The starting design was a 93-residue minibinder that lay across the β-strands of a single-stranded DNA-binding protein from Pseudomonadota.

Target sequence: MSTHFSGEGNIGSPPEYREFPSGNDEPRRLLRLNVYFDNPVPTKGGDFEDRGGFWAPVEIWHRDAEHWKDLYQKGMRVLVIGRMEREPWTDNEEQPRETWQINARSVGILPYRIESVTLSPKPQQEAAEPKPQANDDSAAPKETKRRK

Starting binder sequence: DKYYFSSDEEYQKFKSDPEFNKLFQEALRLLFKLIKKIAEKLGDKELEKKLSEEGALIFRLYVSKLINQGDLEKGKKKLREFIKILEEAIKNV

Modelled complex:
């Protein structure tokens, strides 16, 4: 009965970004990852998965998905938490069909193969006050400007 | 903001309801029937493929919005209305 999904896997292809109009609202934004999960999931019917893993489309619906397209990269290992959505339907030739995807609530990047990261500056920080003011004599503050 | 998921309880409330699932499946079937009919009338085989791929994804997005509103009976009503629109469109193509 649970549709909860939690698994680790590797991103196998470049992320795919899509936008969909939403009338007068902001567009809905989708980032799609193709992830290989190397923990096997038993299938109905008793079949075994090759090499203990499976590929799954991981969908991230998020306002920042366009920006995130440049953050997630092929080869990264990720932890995916979300919901497995299975959608049975019958096509116009009366054949049973089923599509499924993982609707991700969170996709965490695991640090393997990452050499460095740079974080965005914290918002709402006022301009830093010169610290060398500590004694009246250290008056050569160094200002560091950050560009986004 | 409704970019985020509904709770698992809301999702299960809708996806475990037999009538909601029947309406979902019927709407999707009618959507593909309409797309095929339009593509045939225009003589454009590539259009059928393109519209089918986009239509399925847009339909899932629409259903996701219904689930996020959290009212199962209103969601069913909206799907019945959509089915009627699809049936009328199919007749007029």
């Amino acid at each position: 009965m649970s549709t909860h999904f939690s698994g680790e896997g590797n991103i196998g292809s470049p992320p795919e970004y899509r936008e969909f109009p939403s009338g007068n609202d902001e567009p809905r934004r989708l980032l799609r990852l193709n992830v290989y999960f190397d923990n096997p999931v038993p299938t109905k019917g008793g079949d075994f998965e090759d090499r203990g893993g499976f590929w799954a489309p991981v969908e991230i619906w998020h306002r920042d998905a366009e920006h995130w397209k440049d953050l997630y990269q092929k080869g990264m290992r990720v932890l995916v938490i979300g919901r497995m959505e299975r959608e049975p339907w019958t096509d116009n030739e009366e054949q049973p069909r089923e599509t499924w995807q993982i609707n991700a609530r969170s996709v965490g990047i695991l640090p393997y193969r990452i050499e460095s990261v740079t974080l965005s500056p914290k918002p709402q920080q006022e301009a830093a006050e010169p610290k060398p003011q500590a004694n009246d004599d250290s008056a050569a503050p160094k200002e560091t400007k950050r560009r986004k | 903001d409704k970019y985020y998921f509904s709770s698992d309880e809301e999702y299960q409330k809708f996806k475990s309801d037999p009538e909601f699932n029947k309406l979902f499946q019927e709407a999707l079937r009618l959507l593909f029937k309409l797309i095929k009919k339009i593509a045939e009338k225009l003589g454009d085989k590539e259009l059928e493929k393109k519209l089918s791929e986009e239509g399925a994804l847009i339909f899932r997005l629409y259903v996701s919005k219904l689930i996020n509103q959290g009212d199962l009976e209103k969601g069913k009503k909206k799907l019945r209305e959509f089915i009627k629109i699809l049936e009328e469109a199919i007749k007029n193509v």

The binder's N-terminal loop and first helix gathered around target Arg83, with binder Phe5 also reaching target Asn103, Ala104 and Arg105. Its second helix set Leu28 and Phe32 against target Trp89. Its third helix crossed target Phe20 and Trp61 and paired binder Arg60 with target Glu59.

All structures and binding outcomes were predictions, with no experimental measurement behind them. Each mutant was made from, and compared with, the best binder so far, termed the incumbent.

## Mutant 1: Lys2Asn and Lys65Phe

Lys2Asn with Lys65Phe was predicted to make a far tighter binder, which became the incumbent. Binder Lys65 had hydrogen-bonded to target Ser22, whereas Phe65 nestled against target Phe20, Arg28 and Trp61, whose flat groups suit an aromatic ring. The pose shifted, bringing binder Phe32 and Ser52 to target Asn92. Binder position 2 made no stable contact in either form, so Phe65 was the likelier contributor, although it was not tested alone.

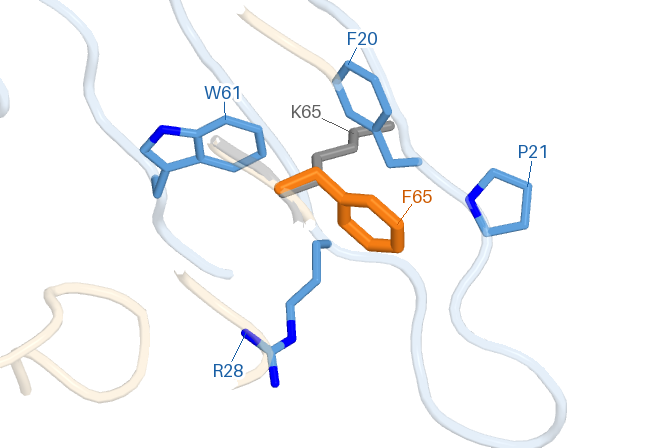
Lys65Phe with the old binder laid onto the new pose, showing the old side chain in gray, the new in orange, and target Phe20, Pro21, Arg28 and Trp61 in blue. Only one of the repeated predictions is pictured each time, with dashes for its possible hydrogen bonds; the discussion ignores those that don't recur across predictions.

## Mutant 2: Tyr4Asp and Arg60Tyr

The Tyr4Asp and Arg60Tyr mutant lost much of its predicted affinity and could not be placed reliably on the target. In the incumbent, Tyr4 lay against target Arg28, Trp61, His62 and Arg63, while binder Arg60 formed a salt bridge with target Glu59. Aspartate lacks a broad ring and tyrosine lacks a positive charge, so either substitution could have been responsible.

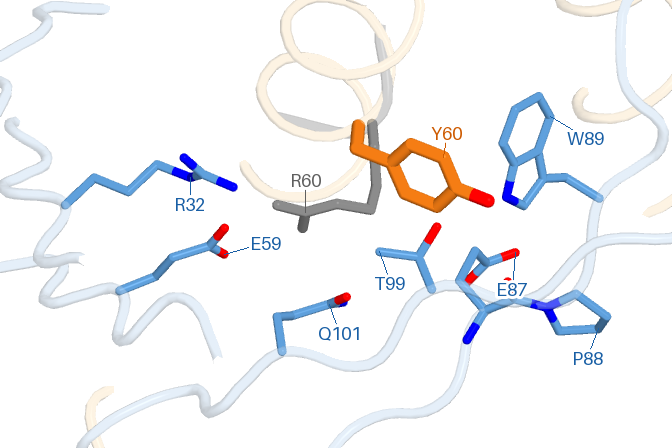
Arg60Tyr laid onto the incumbent's pose, with target Arg32, Glu59, Glu87 and Gln101.

## Mutant 3: Ser6Glu and Gln25Val

For Ser6Glu with Gln25Val, the prediction pointed to a large loss in affinity, with no dependable binding mode. Binder Ser6 had hydrogen-bonded to target Arg83 through both backbone and side chain, and binder Gln25 to the backbone of target Pro88. Valine cannot make the latter bond, and glutamate may have been too long for the serine's place, despite a charge complementary to arginine.

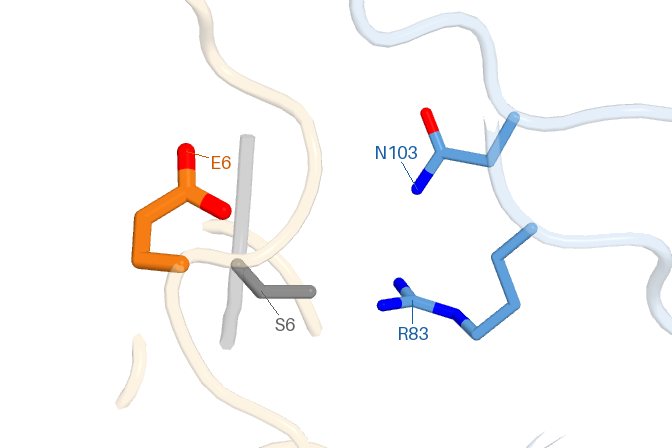
Ser6Glu laid onto the incumbent's pose, beside target Arg83 and Asn103.

## Mutant 4: Ile58Val and Gln69His

The pair Ile58Val and Gln69His roughly matched the incumbent in predicted binding and was not carried forward. Binder residue 58 only grazed target Arg18 before and after, so shortening it presumably cost little. Binder residue 69 traded a hydrogen bond to target Ser22 for packing against target Arg28. New contacts along the binder's N-terminal loop brought no evident net benefit.

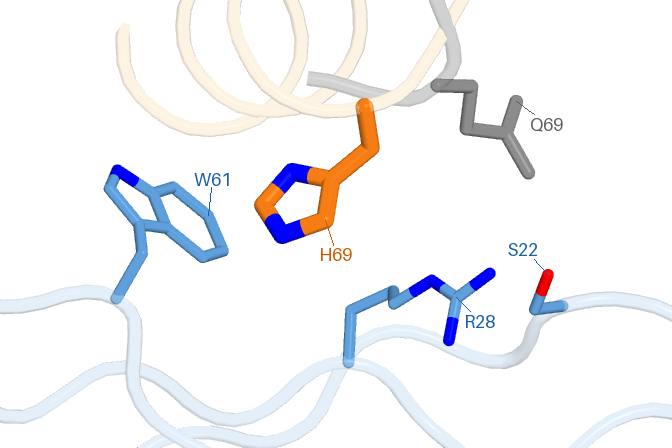
Gln69His with target Ser22, Arg28 and Trp61.

## Mutant 5: Tyr4Phe and Gln25Ala

With Tyr4Phe and Gln25Ala, the binder was computed to bind far more weakly than the incumbent. Binder Phe4 gave up the tyrosine's broad packing and merely brushed target Trp61 and Asn103, while binder Ala25 lost the bond to target Pro88. The pose shifted, breaking contacts with target Asp91 and Asn92. Even the tyrosine's hydroxyl may have mattered, but its effect could not be separated from that of the glutamine.

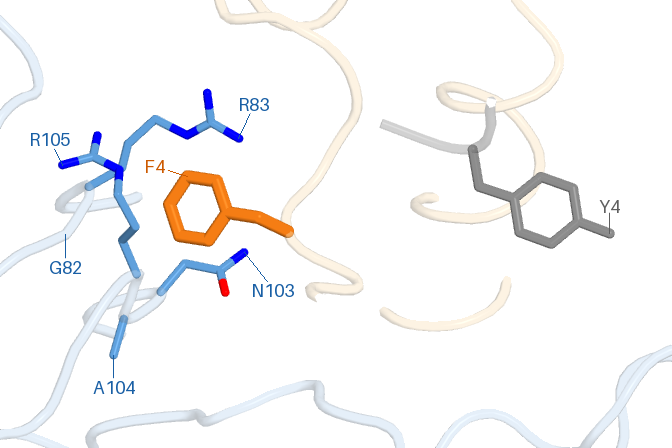
Tyr4Phe with the old binder laid onto the new pose, near target Arg83, Asn103 and Arg105.

## Mutant 6: Asp1His and Leu61Lys

Asp1His with Leu61Lys was expected to make a far looser binder, and no convincing complex emerged. Binder Asp1 had formed a salt bridge with target Arg63, and binder Leu61 had rested against target Arg18, Leu30 and Arg32. Removing an acid from beside one arginine and placing a lysine between others probably worked against this basic surface.

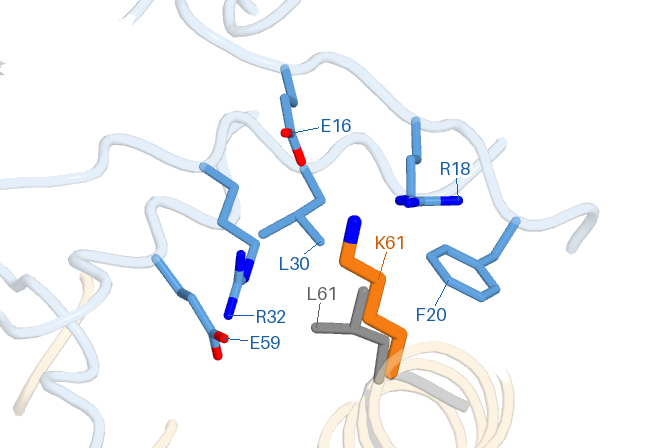
Leu61Lys laid onto the incumbent's pose, among target Arg18, Phe20, Leu30 and Arg32.

## Mutant 7: Leu28Glu and Arg60His

The Leu28Glu and Arg60His mutant suffered a large drop in predicted affinity, and its placement was uncertain. Binder Leu28 had covered target Trp89, a nonpolar partner poorly suited to a carboxylate. At binder position 60, histidine, being shorter than arginine and mostly neutral, was unlikely to preserve the salt bridge to target Glu59.

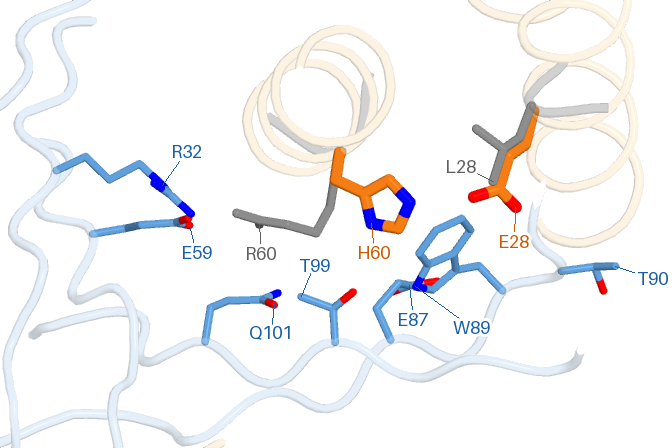
Arg60His and Leu28Glu laid onto the incumbent's pose, with target Glu59, Glu87, Trp89 and Gln101.

## Mutant 8: Tyr11Gly and Arg60Asn

Tyr11Gly with Arg60Asn read as a large loss in computed affinity, again without a trustworthy pose. Binder Tyr11 had lain over target Arg83 and Glu85; glycine offers no such surface and tends to destabilize helices. Binder Asn60 remained polar but lacked the reach and charge that had suited target Glu59. Both changes plausibly contributed.

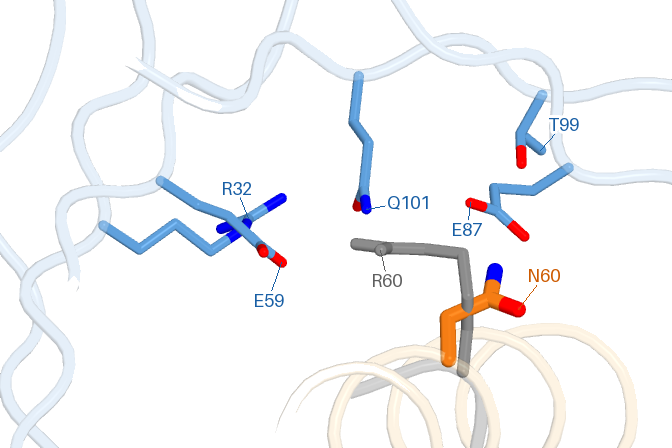
Arg60Asn with target Arg32, Glu59, Glu87, Thr99 and Gln101.

## Mutant 9: Phe5Tyr and Ile58Glu

The pair Phe5Tyr and Ile58Glu outperformed the incumbent in predicted binding, and both substitutions were carried forward. Where binder Ile58 had scarcely reached target Arg18, Glu58 formed a salt bridge with it. Binder Tyr5 kept the ring's packing against target Asn103, Ala104 and Arg105, though not Arg83. The salt bridge was the more obvious explanation, but neither change was isolated. Binder Gln25 lost its bond to target Pro88, suggesting that this bond was dispensable.

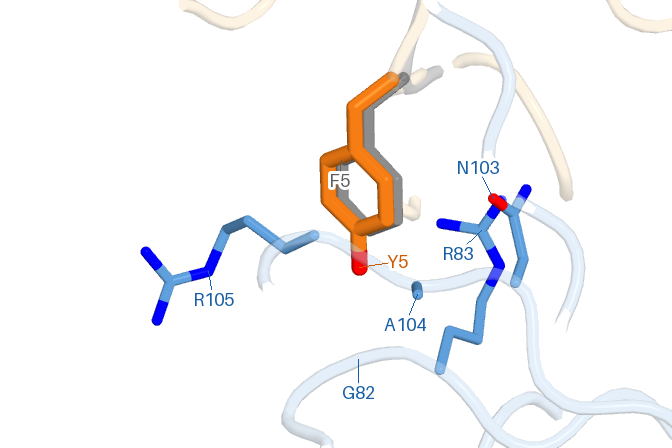
Phe5Tyr with target Arg83, Asn103, Ala104 and Arg105.

## Mutant 10: Tyr4Arg and Glu58Pro

Tyr4Arg with Glu58Pro was predicted to loosen binding greatly. Binder Tyr4 had by now added a hydrogen bond to the backbone of target Pro27, but of all its partners Arg4 retained only target His62. Binder Pro58 touched target Phe20 in place of the salt bridge to Arg18, and may have distorted the third helix. The pose shifted, and binder Phe32 left target Asp91 and Asn92.

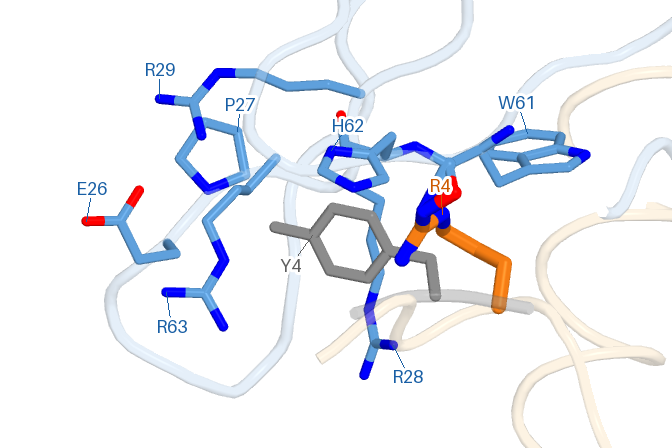
Tyr4Arg with target Pro27, Arg28, Trp61, His62 and Arg63.

## Mutant 11: Tyr4Ala and Tyr62Arg

The Tyr4Ala and Tyr62Arg mutant lost a great deal of modelled affinity. Binder Ala4 reached only target Trp61, and fresh hydrogen bonds from neighbouring loop residues apparently did not compensate. Binder Tyr62 had only skimmed target Phe20, and Arg62 found no lasting partner, so the missing ring at position 4 seemed the likelier cause.

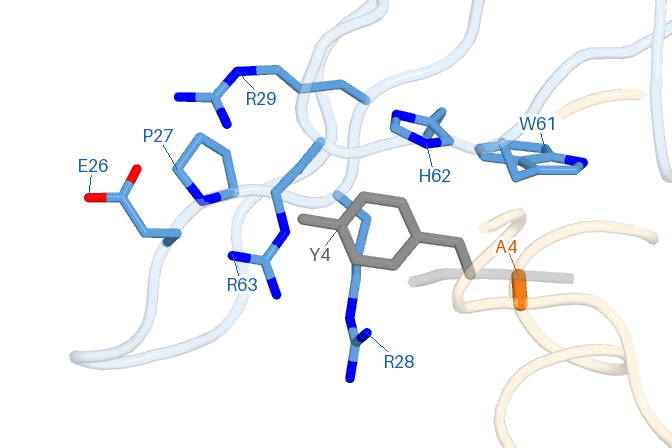
Tyr4Ala beside target Pro27, Arg28, Trp61, His62 and Arg63.

## Mutant 12: Tyr4Trp and Glu58Trp

For Tyr4Trp with Glu58Trp, the prediction indicated a loss in affinity. Binder Trp4 lay against target Trp61 and His62 and made a backbone hydrogen bond with the former, but no longer engaged target Pro27, Arg28 or Arg63. Binder Trp58 replaced the salt bridge with glancing contact to target Arg18 and Phe20. Partly preserved packing may explain why the loss was milder than in the earlier position 4 mutants.

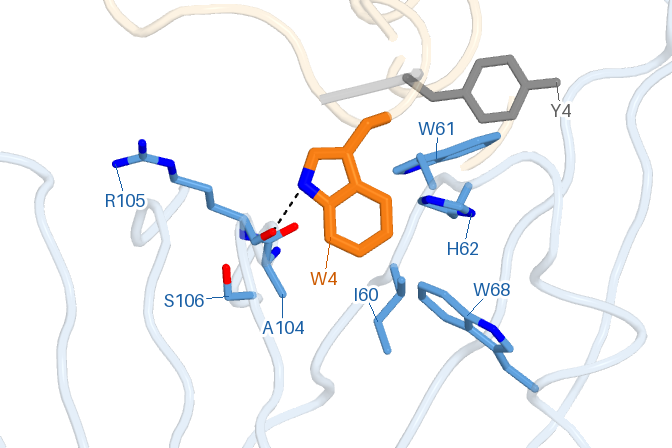
Tyr4Trp with target Trp61, His62, Ala104 and Arg105.

## Mutant 13: Ser6Ala and Leu57Phe

Ser6Ala with Leu57Phe stood about level with the incumbent in predicted binding and was not adopted. Binder Ala6 lost the side-chain hydrogen bond to target Arg83 but kept the backbone one. Binder Phe57 leaned on target Arg32 more fully than leucine had, while binder Leu61 lost its contact with that arginine. The changes were either individually minor or offset each other.

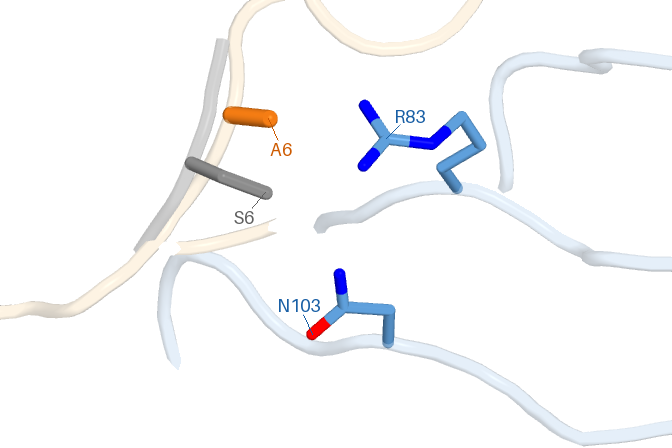
Ser6Ala with target Arg83 and Asn103.

## Mutant 14: Ser6Ala and Phe32Met

With Ser6Ala and Phe32Met, the binder was computed to bind more weakly than the incumbent. Binder Phe32 had spanned target Trp89, Asp91 and Asn92; Met32 packed only against the tryptophan, although its backbone bonded to the asparagine. Binder Ser52 also lost its hold on target Asn92. Because Ala6 behaved as in the previous, neutral mutant, suspicion fell mainly on the loss of the phenyl ring.

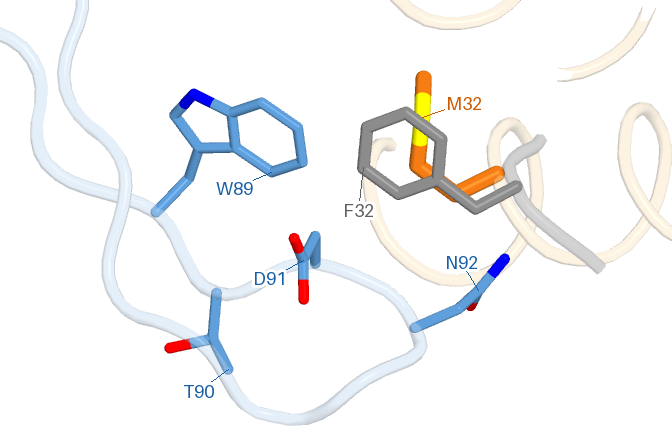
Phe32Met with target Trp89, Thr90, Asp91 and Asn92.

## Mutant 15: Tyr11Ala and Arg60Tyr

Tyr11Ala with Arg60Tyr was expected to give a much looser binder, for which no reliable arrangement was found. Alanine favors helices but could not replace the ring of binder Tyr11 over target Arg83 and Glu85. The binder also lost the charge that paired with target Glu59, a feature shared by the earlier Arg60 mutants and a plausible common cause.

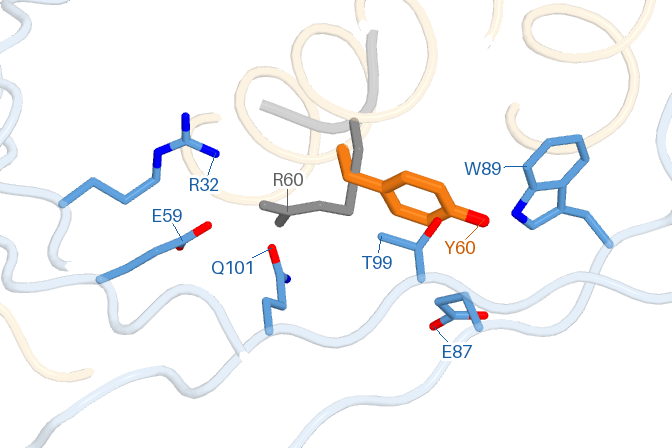
Arg60Tyr with target Arg32, Glu59, Glu87, Trp89 and Gln101.

## Mutant 16: Tyr5Leu and Lys15Arg

The Tyr5Leu and Lys15Arg mutant fell sharply in predicted affinity. Binder Leu5 still met target Asn103 and Arg105 but no longer Ala104. Binder Lys15 had formed a salt bridge with target Glu87, which Arg15 hardly reached, and some packing around target Trp89 and Asn92 also disappeared. Conserving hydrophobicity and charge was thus insufficient, which suggested that shape mattered at one or both sites.

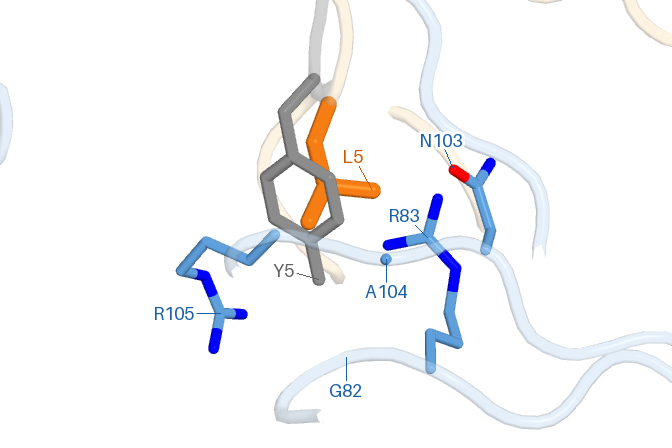
Tyr5Leu with target Arg83, Asn103, Ala104 and Arg105.

## Mutant 17: Arg60Asn and Ser64Met

Arg60Asn with Ser64Met read as a severe loss in modelled affinity, leaving the binder's position unresolved. Binder Asn60 could not supply the salt bridge to target Glu59. Binder Ser64 had made only marginal contact with target Trp61, and whether methionine filled or crowded that space could not be determined.

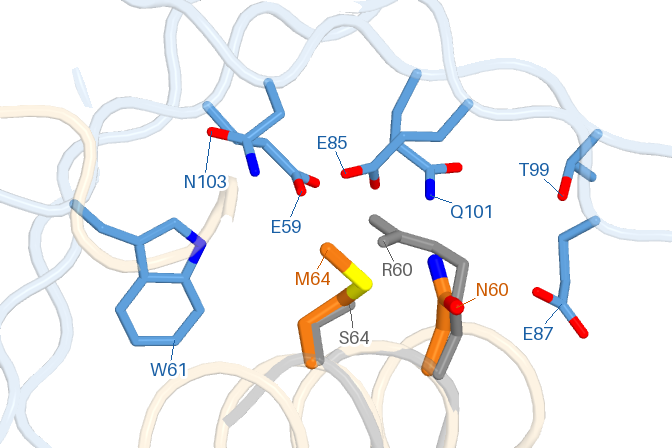
Arg60Asn and Ser64Met laid onto the incumbent's pose, with target Glu59, Trp61, Gln101 and Asn103.

## Mutant 18: Tyr3Pro and Phe24Lys

The pair Tyr3Pro and Phe24Lys surpassed the incumbent in predicted binding and replaced it. Binder Phe24 had rested against target Glu87 and Trp89, whereas Lys24 answered the glutamate's charge with a salt bridge. Binder Pro3 gave up the tyrosine's contact with target Arg63, but binder Asn2 now engaged target Trp61 and His62, and binder Lys15 bonded to the backbone of target Arg86. Better charge pairing, a stiffer loop, or both could have produced the gain.

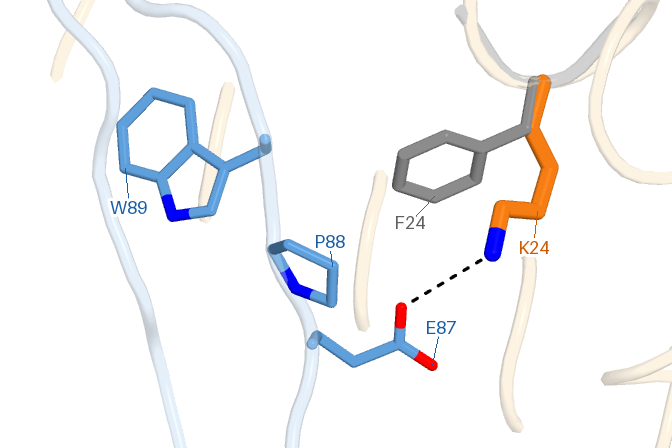
Phe24Lys with target Glu87, Pro88 and Trp89.

## The final design and the target's preferences

Mutant 18 was the best design overall and was predicted to bind far more strongly than the start. It carried Lys2Asn, Tyr3Pro, Phe5Tyr, Phe24Lys, Ile58Glu and Lys65Phe, and its interface was modelled with confidence.

Final binder sequence: DNPYYSSDEEYQKFKSDPEFNKLKQEALRLLFKLIKKIAEKLGDKELEKKLSEEGALEFRLYVSFLINQGDLEKGKKKLREFIKILEEAIKNV

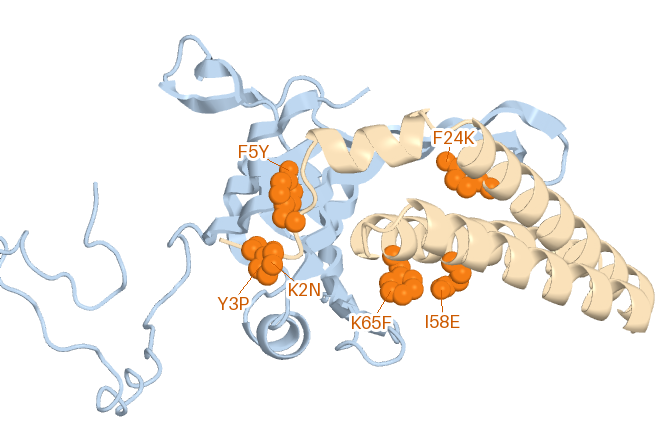
The final complex, with the target in pale blue, the binder in pale orange and side chains that differ from the start as orange spheres.

Because substitutions came in pairs, the preferences of single positions remained inferences. The predictions favored aromatic binder residues on the target's broad side chains: Tyr4 and Phe65 around target Arg28 and Trp61, Tyr5 by target Arg105, Tyr11 over target Arg83, and Phe32, alongside the aliphatic Leu28, on target Trp89. They also favored locally matched charges, with binder Arg60 facing target Glu59, binder Glu58 facing target Arg18, and binder Lys15 and Lys24 facing target Glu87. A small residue suited binder position 6, while positions 57 and 69 appeared to allow some variation.

The predictions weighed most consistently against replacing binder Arg60, despite its proximity to the like-charged target Arg32, or binder Tyr4, even with another aromatic residue. They also disfavored mutants that removed the rings at binder positions 5, 11 or 32, put charges in place of binder Leu28 or Leu61, or exchanged binder Glu58 for proline or tryptophan.